The target is an ANTAR domain-containing protein from an unclassified Streptomyces.

Target sequence: MTDEDFPDDKVAALQEEVAALQEEVDQLRQAVISHAVIDQAIGVLIAVRGLRSDEGWNVLREVSQHTNIKVREIARHVLWWAHSGWLLPEIRPKLHAAVVNARRARREAEAAFRQDDRADGSGQPAGRGSPR

Starting minibinder sequence: SIDYKKILKESIKEIKKELKKLGAPDKYKKLFAKKADEALDAAENKNLSDEQLKEKIYFLHYVKKKIVERVRAQ

All structures and effects on binding described here are computational predictions, not measurements.

## Mutant 1: Y28L, E55K, H61F

This mutant underperforms in silico against the starting design, which remains the incumbent. In binder helix 2, L28 exchanges the tyrosine's contacts with target V11 and L14 for target F6. In helix 3, K55 reaches target V25, D26 and L28, but F61 cannot make the histidine's hydrogen bond to target W86. Binder Y58 also loses its hydrogen bond to the target L88 backbone. The losses may outweigh the gains.

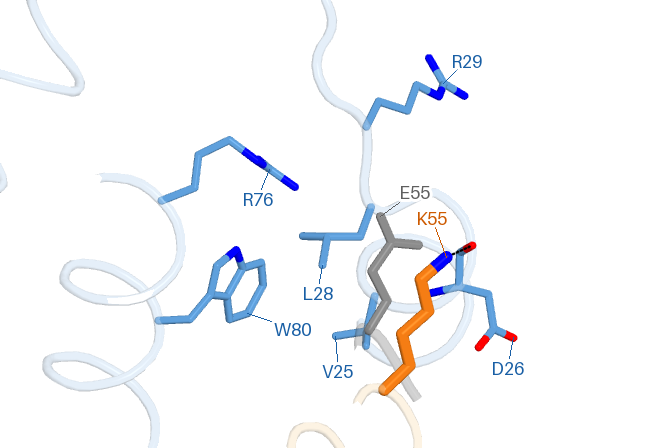
E55K, with the old side chain gray, the new one orange, and target V25, D26, L28, R29, R76 and W80 blue. In every panel, a dashed line is a polar contact in that particular model; the text counts only contacts that most of the models share.

## Mutant 2: I7V, L31F, K65E

These edits are predicted to be deleterious together and are dropped. Binder V7 settles against target W86, and the larger F31 adds target V18, although binder K35 leaves that residue. E65 lacks the lysine's hydrogen bond to the target H83 backbone, a plausible cost, since a carboxylate cannot donate to a backbone carbonyl.

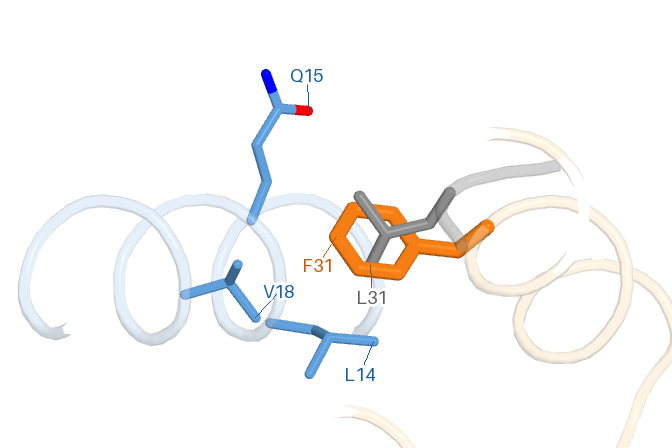
L31F beside target L14, Q15 and V18.

## Mutant 3: Y58V

Y58V is predicted to be neutral, and the incumbent stays. The tyrosine in helix 3 lies against target H77, W80 and W86 and hydrogen-bonds to H77 and the L88 backbone. Valine forfeits those bonds but still touches both tryptophans and adds target S84. Nonpolar contact may be enough here, at least in this background.

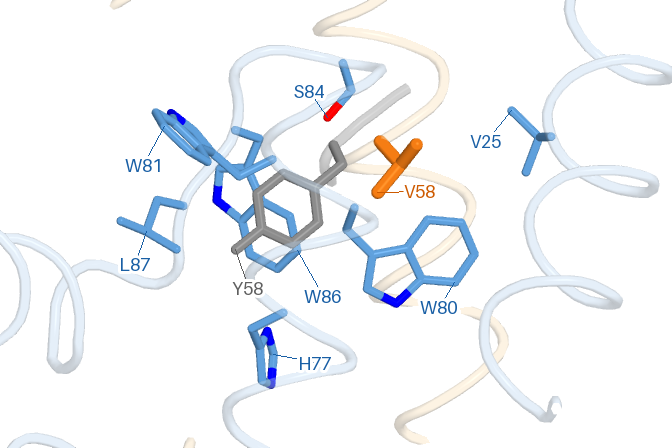
Y58V among target H77, W80, S84 and W86.

## Mutant 4: Q52R, I57T, R70L

The prediction puts this mutant about level with the incumbent, and it is not adopted. Binder R52 brings a positive charge near target R29, while T57 preserves contact with target W86. L70 keeps target L14 but gives up the arginine's salt bridge to target E17. Both charge changes look unfavorable, so the contacts do not readily explain the tie.

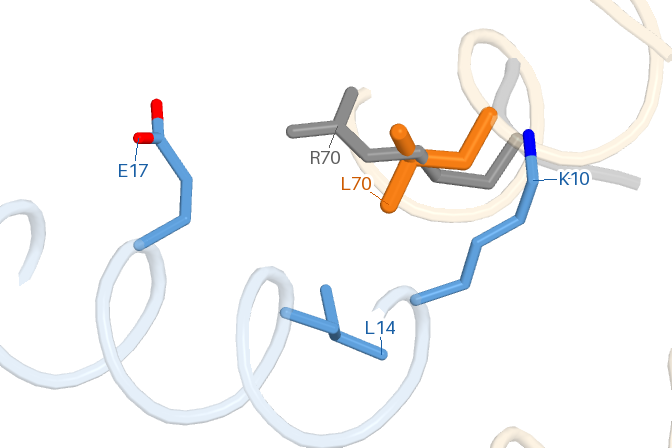
R70L with target K10, L14 and E17.

## Mutant 5: K66H

K66H comes out far ahead in the prediction and becomes the incumbent. The lysine in helix 3 touches target L14 and forms a salt bridge with E17, whereas histidine hydrogen-bonds to E17 and rests against target L21. The binder also repositions: its K27 and Y28 leave target V11, its L31 gains target V18, and its E55 gains target V25. A compact ring that offers both a hydrogen bond and a flat packing face may let the helices seat better.

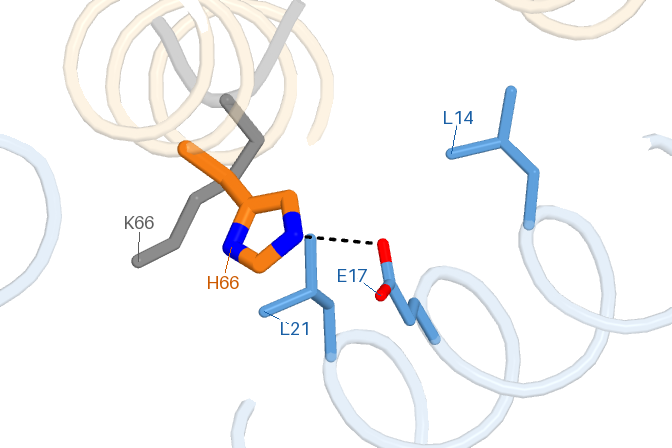
K66H with target L14, E17 and L21.

## Mutant 6: I7R, E51R, Q74S

Against the new incumbent, this combination comes out behind in the prediction. In binder helix 1, R7 retains contact with target L88 and adds W86, P89 and a salt bridge to E90. In helix 3, however, E51R turns a salt bridge with target R76 into a close approach of positive charges, which may be costly. Binder position 74 makes no consistent contact in either form.

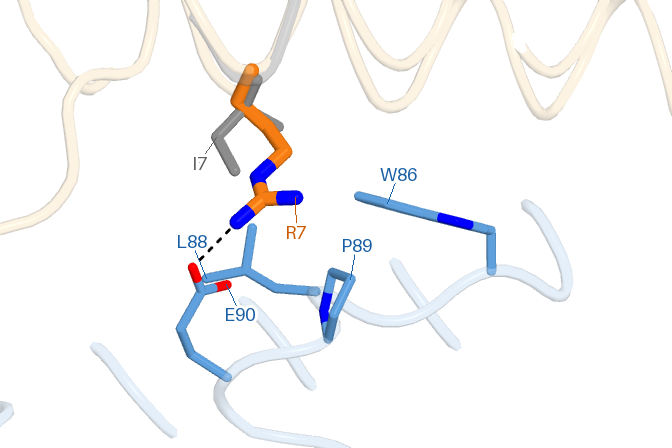
I7R beside target W86, L88, P89 and E90.

## Mutant 7: I7R

Alone, I7R also underperforms in silico. Arginine touches target L88, as isoleucine does, and adds P89, but this time it forms no salt bridge with target E90. An unpaired charge beside nonpolar loop residues is a possible reason for the decline.

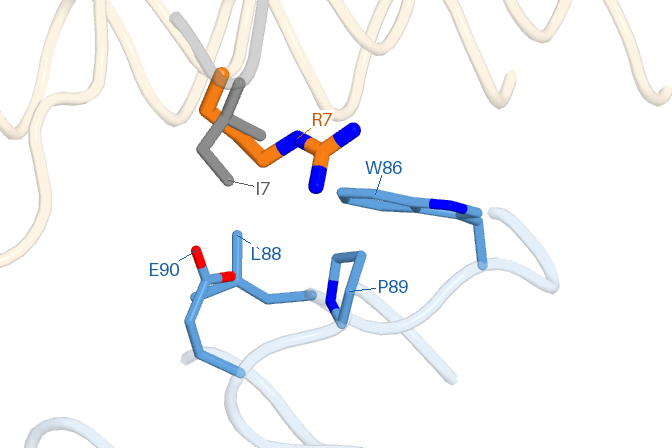
I7R with the target loop residues W86, L88, P89 and E90.

## Mutant 8: I7R, E51R, K54A

This set is predicted to be beneficial, and all three edits join the incumbent. Binder K54 gives up its salt bridge with target E73 and its contact with H77, leaving a small alanine against target W80. R51 takes over the bridge to E73 and lies along target R76 and W80, despite sharing R76's charge. Binder R7 pairs with target E90.

Mutant 6 has the same arginines but retains K54, and its other edit lies off the interface. The comparison suggests that removing the lysine frees target E73 for R51, so a charge swap is best judged together with its neighbors.

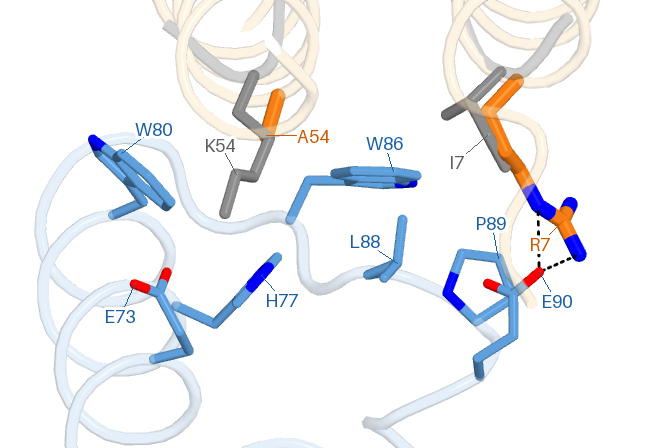
I7R and K54A with target E73, H77, W80, L88, P89 and E90.

## Mutant 9: E55D, Y58F, K65N

The prediction places this mutant far behind the incumbent. Binder D55 keeps the salt bridge to target R29 but no longer reaches W80, and N65 hydrogen-bonds to the backbone of target S84 instead of H83. Lacking a hydroxyl, F58 loses the bonds to target H77 and the L88 backbone, and its ring now meets V25, H83 and S84. Any of these rearrangements could contribute.

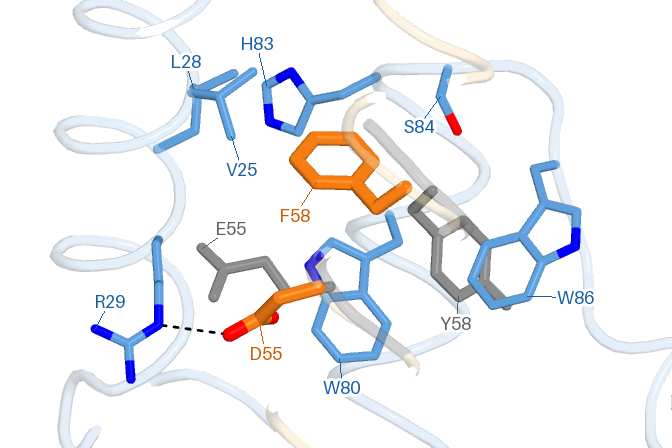
Y58F and E55D with target V25, R29, W80, H83, S84 and W86.

## Mutant 10: D26N, E55Q, Y58F

These edits are predicted to be strongly deleterious. Binder position 26 stays off the interface, and uncharged Q55 touches target R29 and W80 without the salt bridge. F58 again loses the tyrosine's hydrogen bonds and picks up target V25, H83 and S84. As the edit shared with mutant 9, Y58F is the main suspect. Valine loses the same bonds harmlessly in mutant 3, though, so the cost may depend on the relocated ring or the newer background.

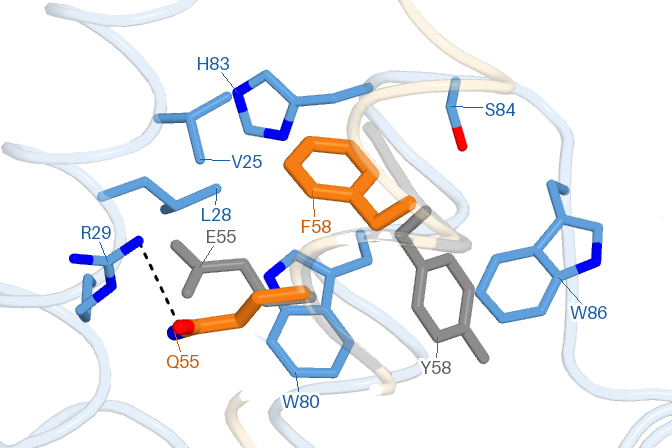
Y58F and E55Q with target V25, L28, R29, W80, H83, S84 and W86.

## Mutant 11: A73S

A73S makes no appreciable difference in silico and is not kept. Neither side chain engages the target consistently from the end of binder helix 3, which fits the neutral outcome.

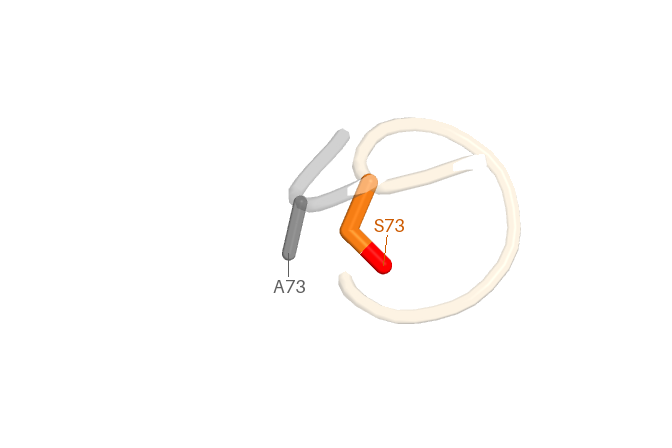
A73S, with no target residue near enough to be drawn.

## Mutant 12: E55Y, F59K, R70K

This mutant outperforms the incumbent in silico and replaces it. Binder Y55 drops the salt bridge to target R29 but stays against W80. K59 abandons the phenylalanine's contacts with target L21, Q22 and V25, and K70 loses the bridge to target E17. Binder L31 and K35 also release target L14 and V18.

The contacts, mostly losses, do not explain the gain. An aromatic partner may suit target W80, but no mutant tests E55Y alone.

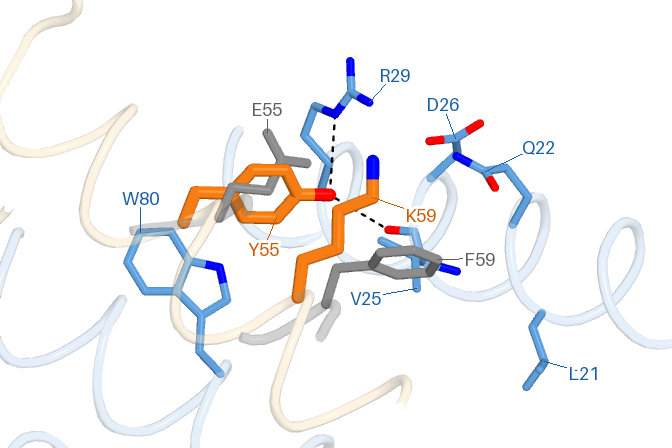
E55Y and F59K with target L21, Q22, V25, R29 and W80.

## Mutant 13: R7L

R7L comes out behind in the prediction, so arginine stays. Leucine retains target L88 and gains W86, while losing P89 and the salt bridge to E90. Its packing apparently does not make up for what arginine provides in this background.

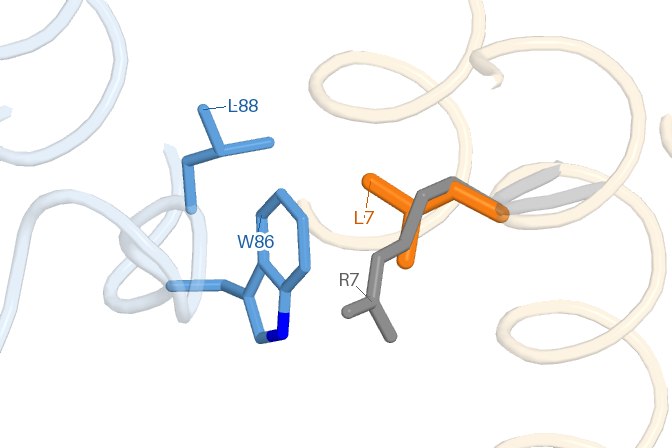
R7L near target W86 and L88, with the old binder laid onto the new pose.

## Mutant 14: Y55K, H61N, H66Q

Together these edits are predicted to be deleterious. Binder K55 still touches target W80, N61 still touches target W86, and position 66 now lacks a stable partner as either histidine or glutamine. The binder does shift on the target. Rings may cover the tryptophans better than these replacements do, but the unchanged partners leave the cause uncertain.

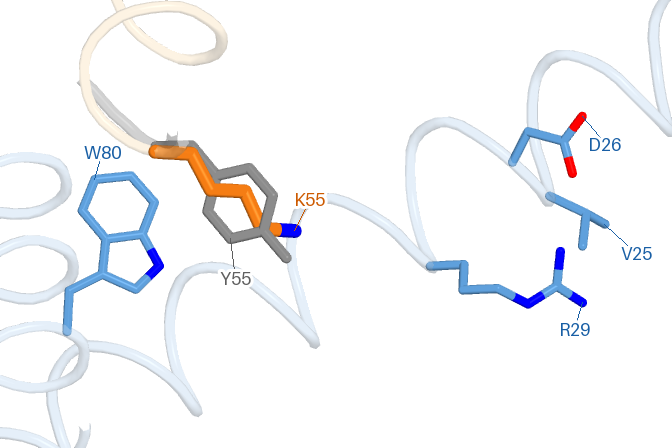
Y55K with target V25, D26, R29 and W80.

## Mutant 15: Y28F, A54L, K59E

This combination underperforms by a wide margin in silico. Binder F28 reconnects helix 2 with target F6, V11 and L14, L54 presses against target H77 and W80 where alanine only grazes them, and E59 brushes target Q22. The binder moves, and its R7 loses target L88. Branched bulk at position 54 or renewed contact through helix 2 may pull it out of a better placement.

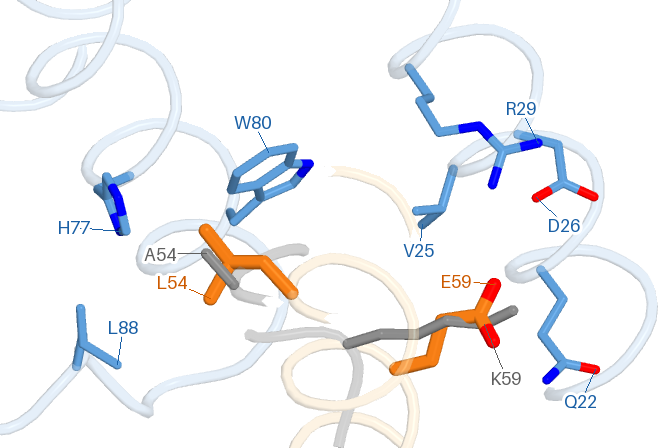
K59E and A54L with target Q22, V25, D26, R29, H77 and W80.

## Mutant 16: Y28D, R51Y, Y58F

The mutant comes out far behind in the prediction. Binder D28 has no consistent partner, and Y51 lies against target R76 and W80 without the salt bridge to E73. F58 loses the tyrosine's hydrogen bonds and its contacts with target H77 and W86, meeting H83 and S84 as the binder shifts. Suspicion of Y58F grows, although the lost bridge could also matter.

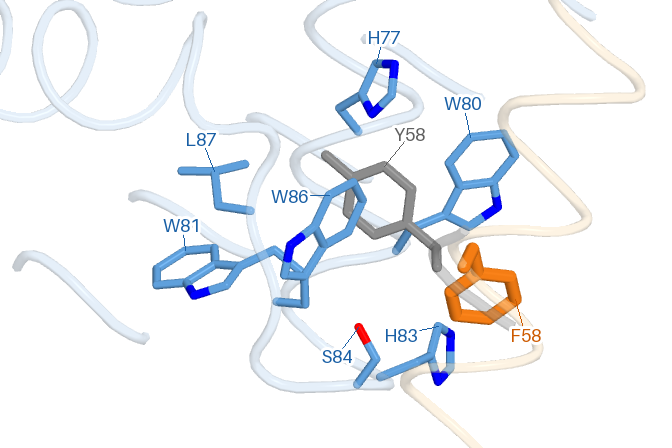
Y58F among target H77, W80, H83, S84 and W86.

## Mutant 17: R7I

Restoring the original isoleucine is predicted to be neutral, and the incumbent keeps R7. Like leucine, I7 touches target W86 and L88 and forgoes P89 and the E90 salt bridge. The bridge therefore seems dispensable. Isoleucine's shape may fit this loop better than leucine's, though their contacts do not distinguish them.

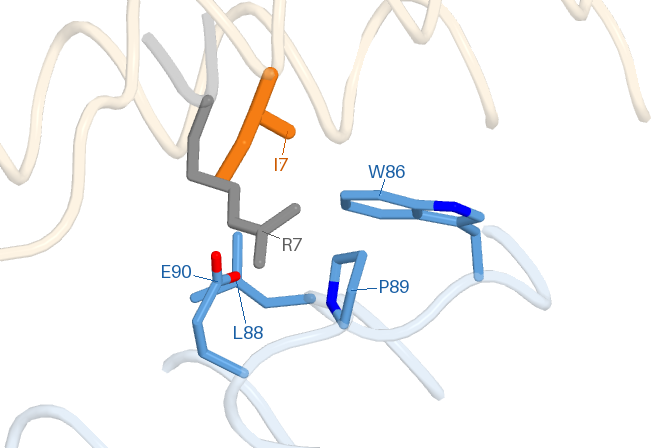
R7I with target W86, L88, P89 and E90.

## The resulting design

The best design overall is mutant 12, which carries I7R, E51R, K54A, E55Y, F59K, K66H and R70K. It comes out far ahead of the starting design in the prediction, with a confidently modelled interface.

Final sequence: SIDYKKRLKESIKEIKKELKKLGAPDKYKKLFAKKADEALDAAENKNLSDRQLAYKIYKLHYVKKHIVEKVRAQ

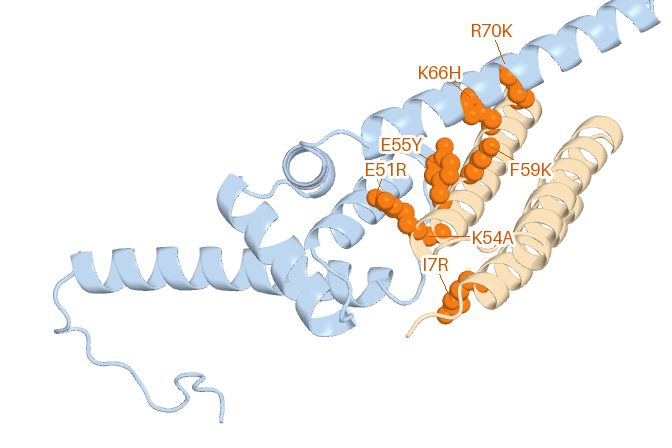
The final complex, with the target pale blue, the binder pale orange and side chains that differ from the start as orange spheres.

The predictions favor a binder centered on the target stretch from E73 to E90. Binder helix 3 supplies mostly aromatic and nonpolar partners: Y55 for target W80, I57 and H61 for W86, Y62 for H83 and S84, and Y58 for H77, both tryptophans and the L88 backbone. Binder K65 donates a hydrogen bond to the target H83 backbone, and R51 pairs with target E73 when position 54 is alanine. Binder I2, Y4 and R7 cover the target loop from L88 to E90, with isoleucine serving about as well at position 7. Histidine at binder position 66 gives a large predicted gain on its own, although its direct contacts later fade.

The predictions disfavor leucine at binder position 7, and arginine at 7 or 51 without an acidic partner. Y58F, A54L and replacements of H61 or K65 also look risky, though each is seen only alongside other edits. Added contact is no guarantee of better predicted binding, since the favored design does without steady contacts to the target segment from V11 to R29.